Rebuilding a Bradyrhizobium Minibinder, One Mutant at a Time

The target is an HTH cro/C1-type domain-containing protein from an unclassified Bradyrhizobium.

Target sequence: MNKVQRIKSPSGEDMVVLSAADYERLVEAAEDQRDSEIAERSRKAIERGEIETLTSAEAKELLATKSPLAFWRNKRGLTQGALSKASGVAQGFISEIEAGNKPGTAATLKKLATVLKLTVDDLI

Starting minibinder, 87 residues: SPELTLEEAVRDLKRFEKRLARRAEAKGEDPDEVEEDPAEDIERGLSLEAIAEKYAEFYAVNGSIAVDDFRAFVELLERVARAAERR

Structure prediction before any mutation:
């Protein structure tokens, strides 16, 4: 048990006096403990296949790709035609976006992202 | 948020990095092998892509990193880079 000064606030609340350094150390320790709990849950979810992951090779491929859309479509196992059918976006537009010839509108990218179970930010 | 100082952005990145490293440590990996500092790599001029690729490999669990964690890491690297350029 830490030996700290104890005082009363003007309203009668019990309070303690800490140096700023000790306060910051306690805050950091609490954050570390919370982060450890989050990490444990995330590791279990990865091991159980409950959250989506990238291998190191896939992460490298995603960083290097000129078309995030092509990357994610292939990771979902869809052809451009299948994605077109599922999203309602013309296959020609999908082809032009993947080739880097058109950026795609926000509305078009949202339709594609919904089918791919992604956000628009994942495709840009 | 566009108004983080460099110190705040580095702090956020290091806290997130520590979380990823704890995930690797729980597998019995040597924590000292994760002494890389992505903020320092930014200061040295490495591209964000090179840094993200390097650290995705260090933080993998069973050879994989969660998509959401990878996205968050890249975003945090971008925040540090922007804050460093404003100096």
């Amino acid at each position: 048990m830490n030996k700290v000064q104890r005082i009363k606030s003007p309203s009668g609340e019990d309070m303690v006096v800490l140096s700023a350094a000790d306060y910051e150390r306690l805050v950091e320790a609490a954050e570390d403990q919370r982060d450890s709990e989050i990490a444990e849950r995330s590791r279990k979810a990865i091991e159980r296949g409950e959250i989506e992951t990238l291998t190191s090779a896939e992460a490298k491929e995603l960083l290097a790709t000129k078309s995030p859309l092509a990357f994610w479509r292939n990771k979902r196992g869809l052809t451009q035609g299948a994605l077109s059918k599922a999203s309602g976006v013309a296959q020609g537009f999908i082809s032009e976006i993947e080739a880097g010839n058109k950026p795609g509108t926000a509305a078009t990218l949202k339709k594609l992202a919904t089918v791919l179970k992604l956000t628009v930010d994942d495709l840009i | 948020s566009p108004e983080l100082t460099l110190e705040e952005a580095v702090r956020d990145l290091k806290r997130f990095e520590k979380r990823l490293a704890r995930r690797a440590e729980a597998k019995g990996e040597d924590p000292d092998e994760v002494e890389e500092d992505p903020a320092e790599d930014i200061e040295r001029g490495l591209s964000l892509e090179a840094i993200a690729e390097k650290y995705a490999e260090f933080y993998a669990v069973n050879g994989s990193i969660a998509v959401d964690d990878f996205r968050a890491f890249v975003e945090l690297l971008e925040r540090v880079a922007r804050a460093a350029e404003r100096r």

Every structure and every effect on binding described here was computed by a structure prediction model that scores interfaces; nothing was measured in a laboratory.

The first mutant combines E49Y, on the binder's helix 3, with A66M, on its strand 1. It ranks lower than the starting design. E49 only grazes the target's L63, while Y49 packs against L63 and A64. A66 rests on the target's I46, and M66 spreads over S42, I46 and I51. Yet the binder's R23 loses its hydrogen bond to S42 and its packing on R43, and V61 comes away from I46. Perhaps the two larger side chains cost the neighbors more than they bring, though the pair can't be separated.

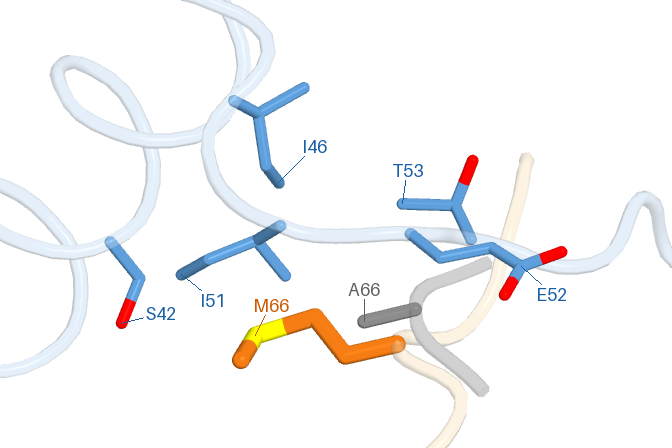
A66M, with the old side chain in gray, the new one in orange and the target's S42, I46, I51, E52 and T53 in blue. The close-ups each come from a single predicted structure, whose polar contacts are dashed; the text counts only contacts that most of the models share.

The starting design remains the incumbent, and the next mutant is A50E, also on helix 3. It ranks about level. Neither A50 nor E50 has a lasting contact with the target, which probably explains why so little changes. The one recorded loss is elsewhere: the side chain of the binder's R22 gives up a hydrogen bond to the backbone of the target's D32.

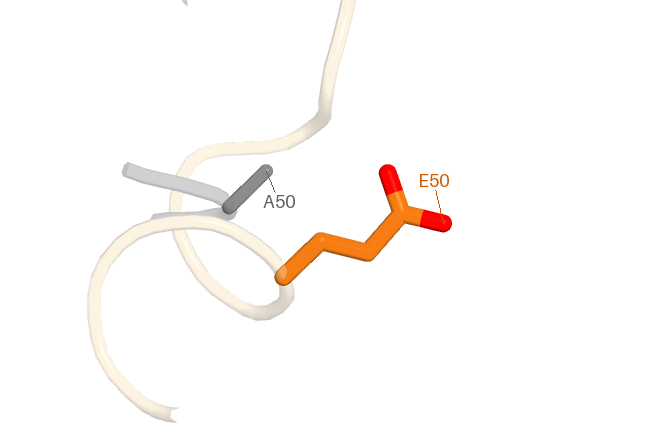
A50E, where no target residue is close enough to be drawn.

E49D returns to position 49 on its own, shortening the side chain while keeping its negative charge. The mutant is predicted to bind about as well as the incumbent. E49 and D49 both just brush the target's L63. An acid has little to offer a greasy leucine, so trimming it plausibly costs nothing.

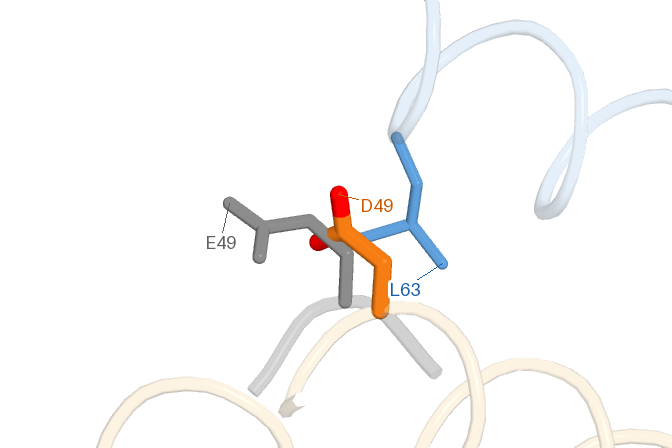
E49D beside the target's L63.

The incumbent is unchanged again. Next come K18R, on helix 1, and F70A, on helix 4. This mutant ranks far lower, and the model can no longer place the binder with confidence, so there are no new contacts to read. Before the change, K18 forms a salt bridge with the target's D32, and F70 sits among L54, A59, L62 and L63. Cutting a large aromatic ring down to a methyl group would empty that greasy site, which makes F70A the likelier cause, but the pair doesn't prove it.

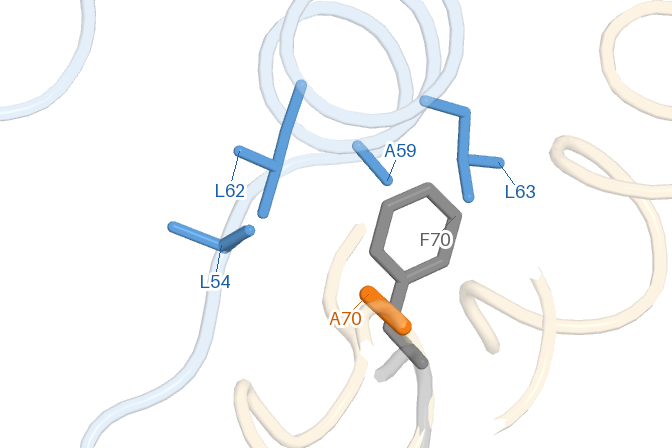
F70A with the target's L54, A59, L62 and L63.

Position 70 changes again in a mutant that joins A60N, in a loop, with F70M. It too ranks far lower than the incumbent, and again the predicted placement is unreliable. A60 had only a glancing contact with the target's S56, whereas F70 had its full set of four hydrophobic neighbors. Methionine is greasy but has no ring, so the site may need an aromatic side chain. A60N can't be cleared of blame, however.

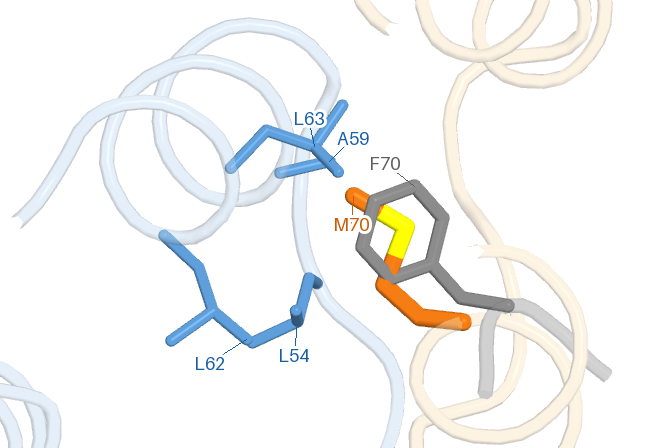
F70M with the target's L54, A59, L62 and L63.

The next mutant pairs K18R with F70Y, which keeps the ring and adds a hydroxyl. It ranks lower than the incumbent, though this time the binder stays docked. Y70 still packs on the target's L54, A59, L62 and L63, and its side chain gains hydrogen bonds to the backbone of A59 and L63. On helix 1, R18 has no lasting contact in place of K18's salt bridge with D32, and R22 and R23 each lose a contact as well. The weaker ranking may reflect that lost charge pairing, but the new hydroxyl could equally be at fault.

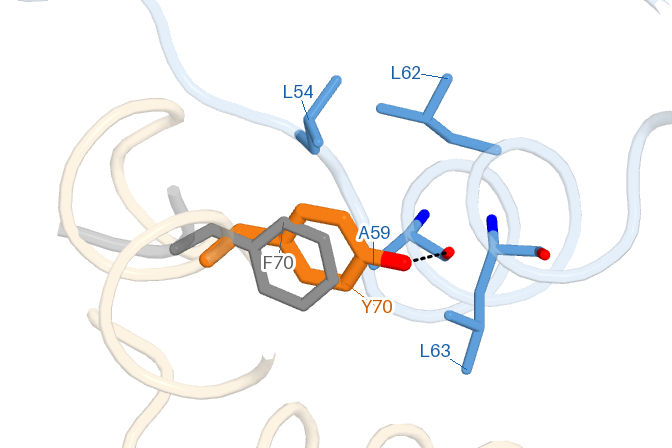
F70Y with the target's L54, A59, L62 and L63.

E25L replaces an acid with a greasy side chain in the loop after helix 1. The mutant is predicted to bind more tightly and becomes the incumbent, so L25 is carried forward. The contacts don't explain why. E25 touches nothing steadily, and L25 only skims the target's R43. The binder's V61 now packs on R43, but R22 loses its hydrogen bond to the backbone of D32, and R23 loses its bond to S42.

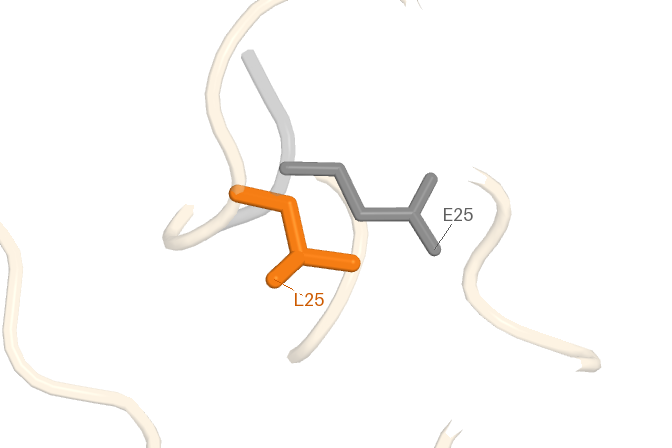
E25L, where no target residue is close enough to be drawn.

With L25 in place, the next mutant carries E53Y, on helix 3, and V67L, on helix 4. It ranks lower. E53 both packs on the target's K60 and forms a salt bridge with it; Y53 keeps only the packing. L67 keeps V67's backbone hydrogen bond with E52 and its packing on E52, L54 and W72, but loses touch with T53. Giving up a negative charge opposite a lysine is a reasonable suspect, though the mutant doesn't separate the two substitutions.

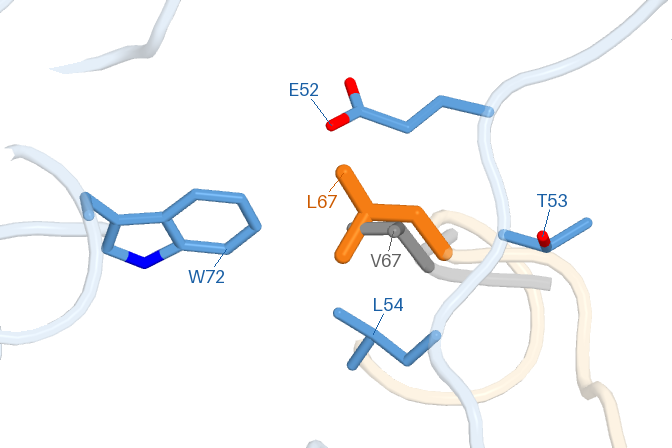
V67L with the target's E52, T53, L54 and W72.

R19F, on helix 1, is tried alone. The mutant ranks about level with the incumbent, which stays in place. R19 forms a salt bridge with the target's D35, while F19 packs on I38 and A39 instead. A charge pairing seems to have been exchanged for hydrophobic contact of similar worth. The neighboring R23 also gains a hydrogen bond to S42 and packing on I46.

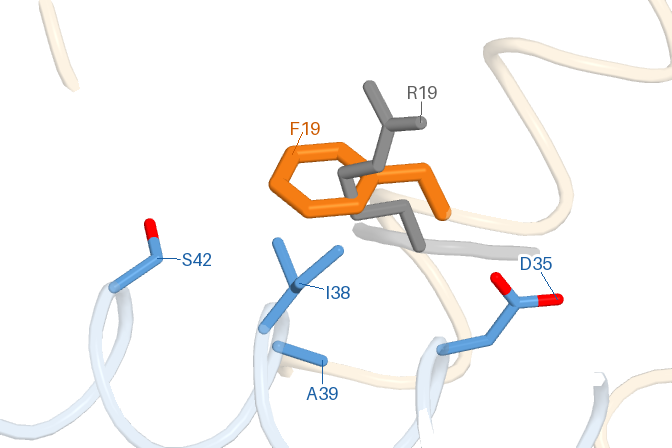
R19F with the target's D35, I38, A39 and S42.

Two substitutions close together come next: N62D, in a loop, and S64V, on strand 1. Their mutant is predicted to bind about as well as the incumbent. V64 reaches the target's T53, L54 and T55, where S64 packed on T53 alone. D62, however, places a negative charge close to the target's E47, also negative, where N62 had a slight contact. The greasy gain and the repulsion may offset each other.

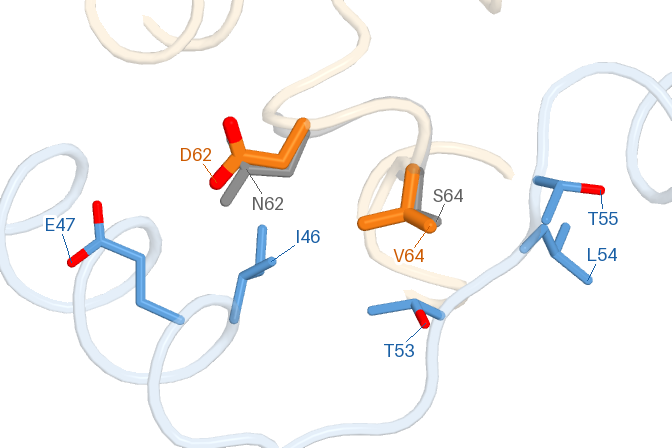
S64V and N62D with the target's I46, E47, T53, L54 and T55.

L25M revisits the loop position that changed earlier, swapping one hydrophobic side chain for another. The mutant ranks lower, so L25 stays. Its light touch on the target's R43 disappears, and M25 has no steady contact. That contact was so slight that its loss hardly accounts for the result.

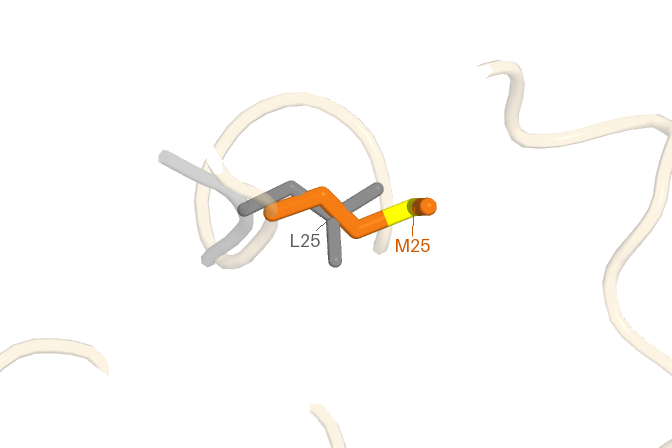
L25M, where no target residue is close enough to be drawn.

The next mutant brings K14R and R23Q, both on helix 1. It ranks higher and becomes the incumbent, carrying both substitutions forward. Position 14 has no steady target contact before or after. R23 packs on the target's A39, S42 and R43; Q23 keeps the first two and drops R43. Removing a positive charge from beside a target arginine may relieve some repulsion, although K14R came along and its share is unknown. Elsewhere, R19 now packs on I38, and G63 pairs backbone to backbone with S56.

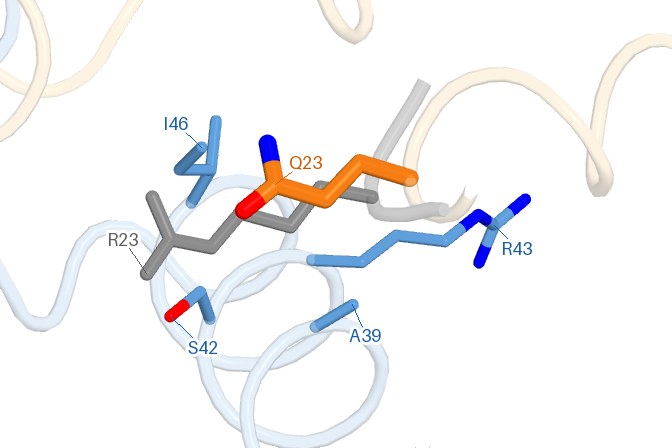
R23Q with the target's A39, S42, R43 and I46.

E49R and V67N are tried together on this new incumbent. The mutant is predicted to bind more tightly still, so both are kept. R49 packs on the target's L63 and A64, where E49 had reached only L63. N67 holds V67's backbone hydrogen bond with E52 and its packing on E52, L54 and W72; it loses T53 but gains a hydrogen bond to D122. A polar side chain plausibly suits a spot beside an acid. There are costs too, since E53 loses its salt bridge with K60 and the binder's D68 now lies near the like-charged D122. Which substitution matters more is open.

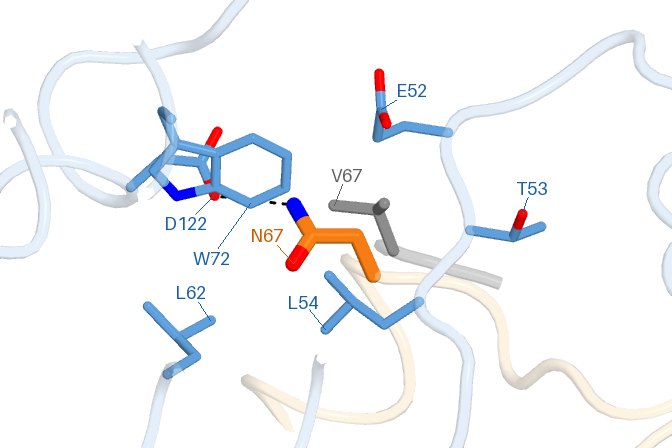
V67N with the target's E52, T53, L54, L62, W72 and D122.

R19F comes back, now joined by A56K on helix 3. This mutant ranks far lower, and the model loses its confidence in where the binder sits. In the incumbent, R19 packs on the target's I38, and A56 lightly touches S56 and A59. R19F made little difference when tried alone on an earlier incumbent, so the new lysine is the natural suspect, but this mutant can't settle it.

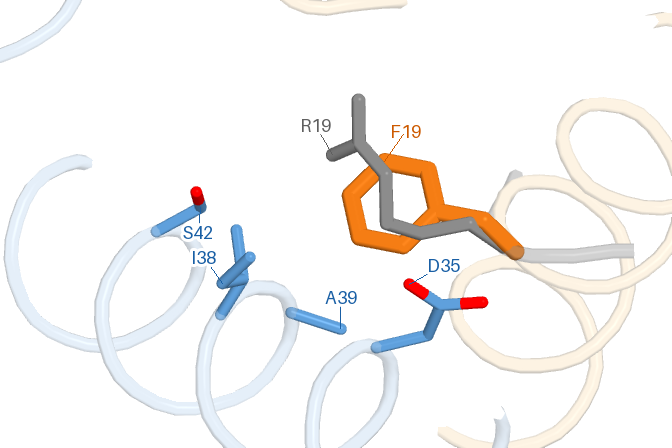
R19F with the target's D35, I38, A39 and S42.

The next mutant joins R19Y with N67L. It ranks about level with the incumbent. Y19 packs on the target's I38 and A39 and adds a hydrogen bond to S42. L67 keeps the backbone bond with E52 and the packing on E52, L54 and W72, but can't replace N67's hydrogen bond to D122. Around them, E57 gains a salt bridge with K60 while R15 loses its own with E31. Gains and losses seem to balance.

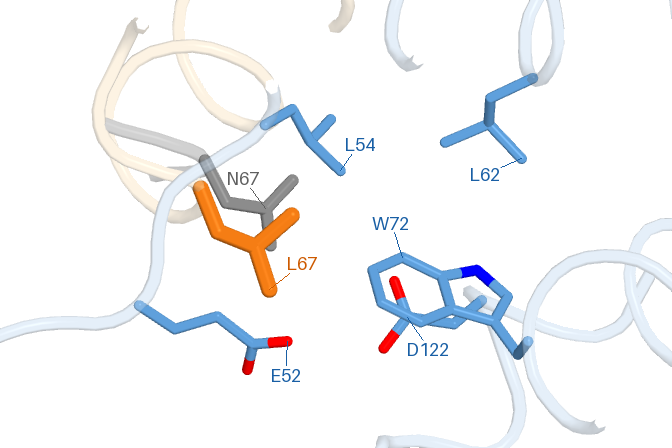
N67L with the target's E52, L54, L62, W72 and D122.

A close relative follows, with R19F and N67V, the latter restoring the original residue at 67. Again the ranking barely moves, and the incumbent stays. F19 packs on the target's I38 and A39. V67 regains T53 alongside E52, L54 and W72, but gives up the hydrogen bond to D122. Here too, added hydrophobic contact may be making up for a lost polar one, with neither substitution tested apart from the other.

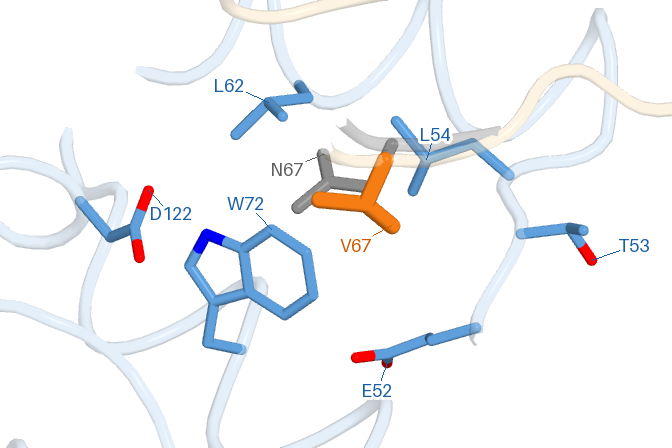
N67V with the target's E52, T53, L54, L62, W72 and D122.

A56K is now tried alone. The mutant ranks far lower than the incumbent, and once more the binder has no dependable placement. This isolates the substitution: the lysine is enough to spoil the prediction by itself. A56 touches the target's S56 and A59 only lightly, so the site probably has little room for a long, charged side chain.

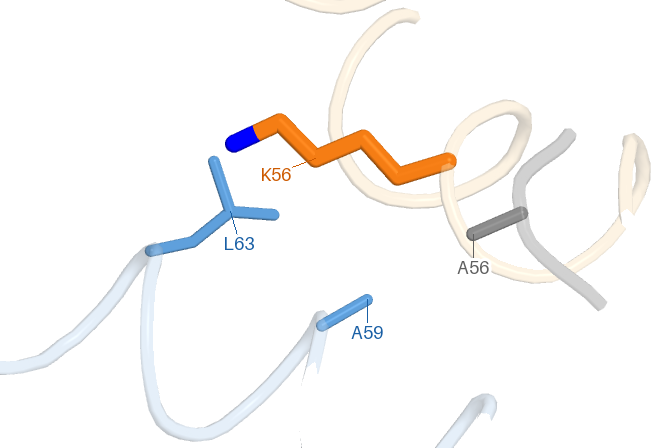
A56K laid onto the earlier design's pose, with the target's A59 and L63.

R22H and Q23F, neighbors on helix 1, share the next mutant. It ranks far lower, and the incumbent is kept. R22 packs on the target's S36 and forms a salt bridge with D32; H22 packs on D35 and S36 but has no salt bridge. F23 covers A39, S42 and R43, one residue more than Q23. Losing the charge pairing with D32 may be the larger cost, since the phenylalanine's contacts look ample, but the two effects remain tangled.

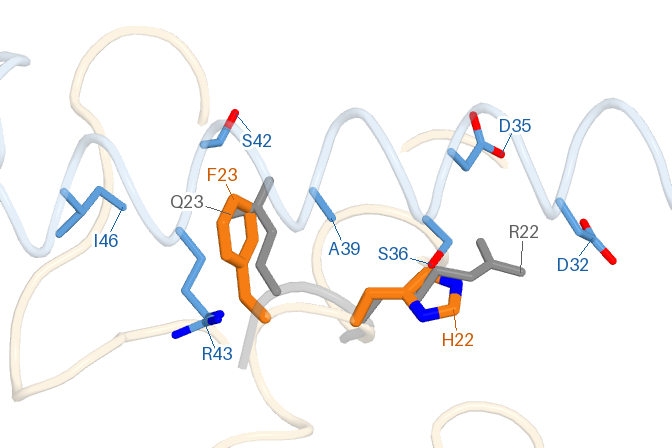
R22H and Q23F with the target's D32, D35, S36, A39, S42, R43 and I46.

The best design overall is therefore the one carrying K14R, R23Q, E25L, E49R and V67N. It ranks far higher than the starting design, and its predicted interface is a confident one.

Final design: SPELTLEEAVRDLRRFEKRLARQALAKGEDPDEVEEDPAEDIERGLSLRAIAEKYAEFYAVNGSIANDDFRAFVELLERVARAAERR

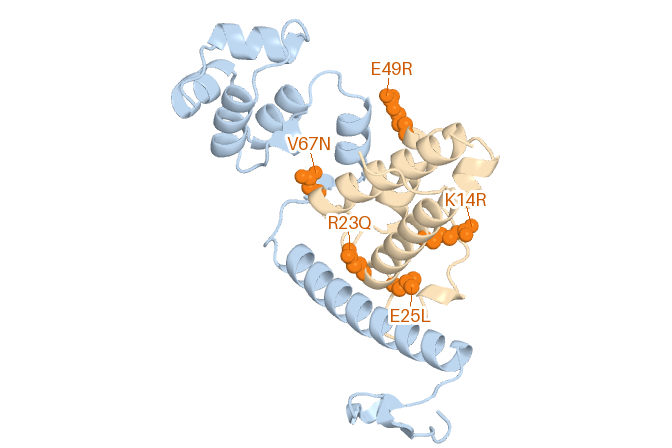
The whole final complex, with the target in pale blue, the binder in pale orange and the side chains that differ from the start as orange spheres.

What does this target want from a binder? The predictions favor a helix 1 that sets positive charge against the target's acidic stretch: R15 meets E31 and D35, and R22 meets D32. Replacing R22 with histidine went badly, though only alongside Q23F. Position 19 is forgiving, as arginine and phenylalanine rank alike and tyrosine also held level in a pair. At 23, glutamine looks better than arginine near the target's R43, with the caveat that K14R arrived with it.

On helix 4, F70 fills the hydrophobic site formed by L54, A59 and L63. Alanine and methionine there accompanied collapse and tyrosine a lower rank, always with a second substitution present, so a plain aromatic ring is the safest choice. Position 67 accepts asparagine, valine or leucine, provided the backbone bond to E52 survives; asparagine adds a link to D122. Nearby, R71 answers the same acid with a positive charge.

On helix 3, position 56 should stay small, and the lysine result is the clearest warning of all. Position 49 tolerates a shorter acid, and arginine is favored there, though it was tested only together with V67N. An acid at 53 faces K60 and seems worth keeping. On strand 1, the backbone pairing of I65 with L54 is a feature to preserve. Finally, leucine is favored at 25 over both glutamate and methionine, for reasons the contacts don't reveal.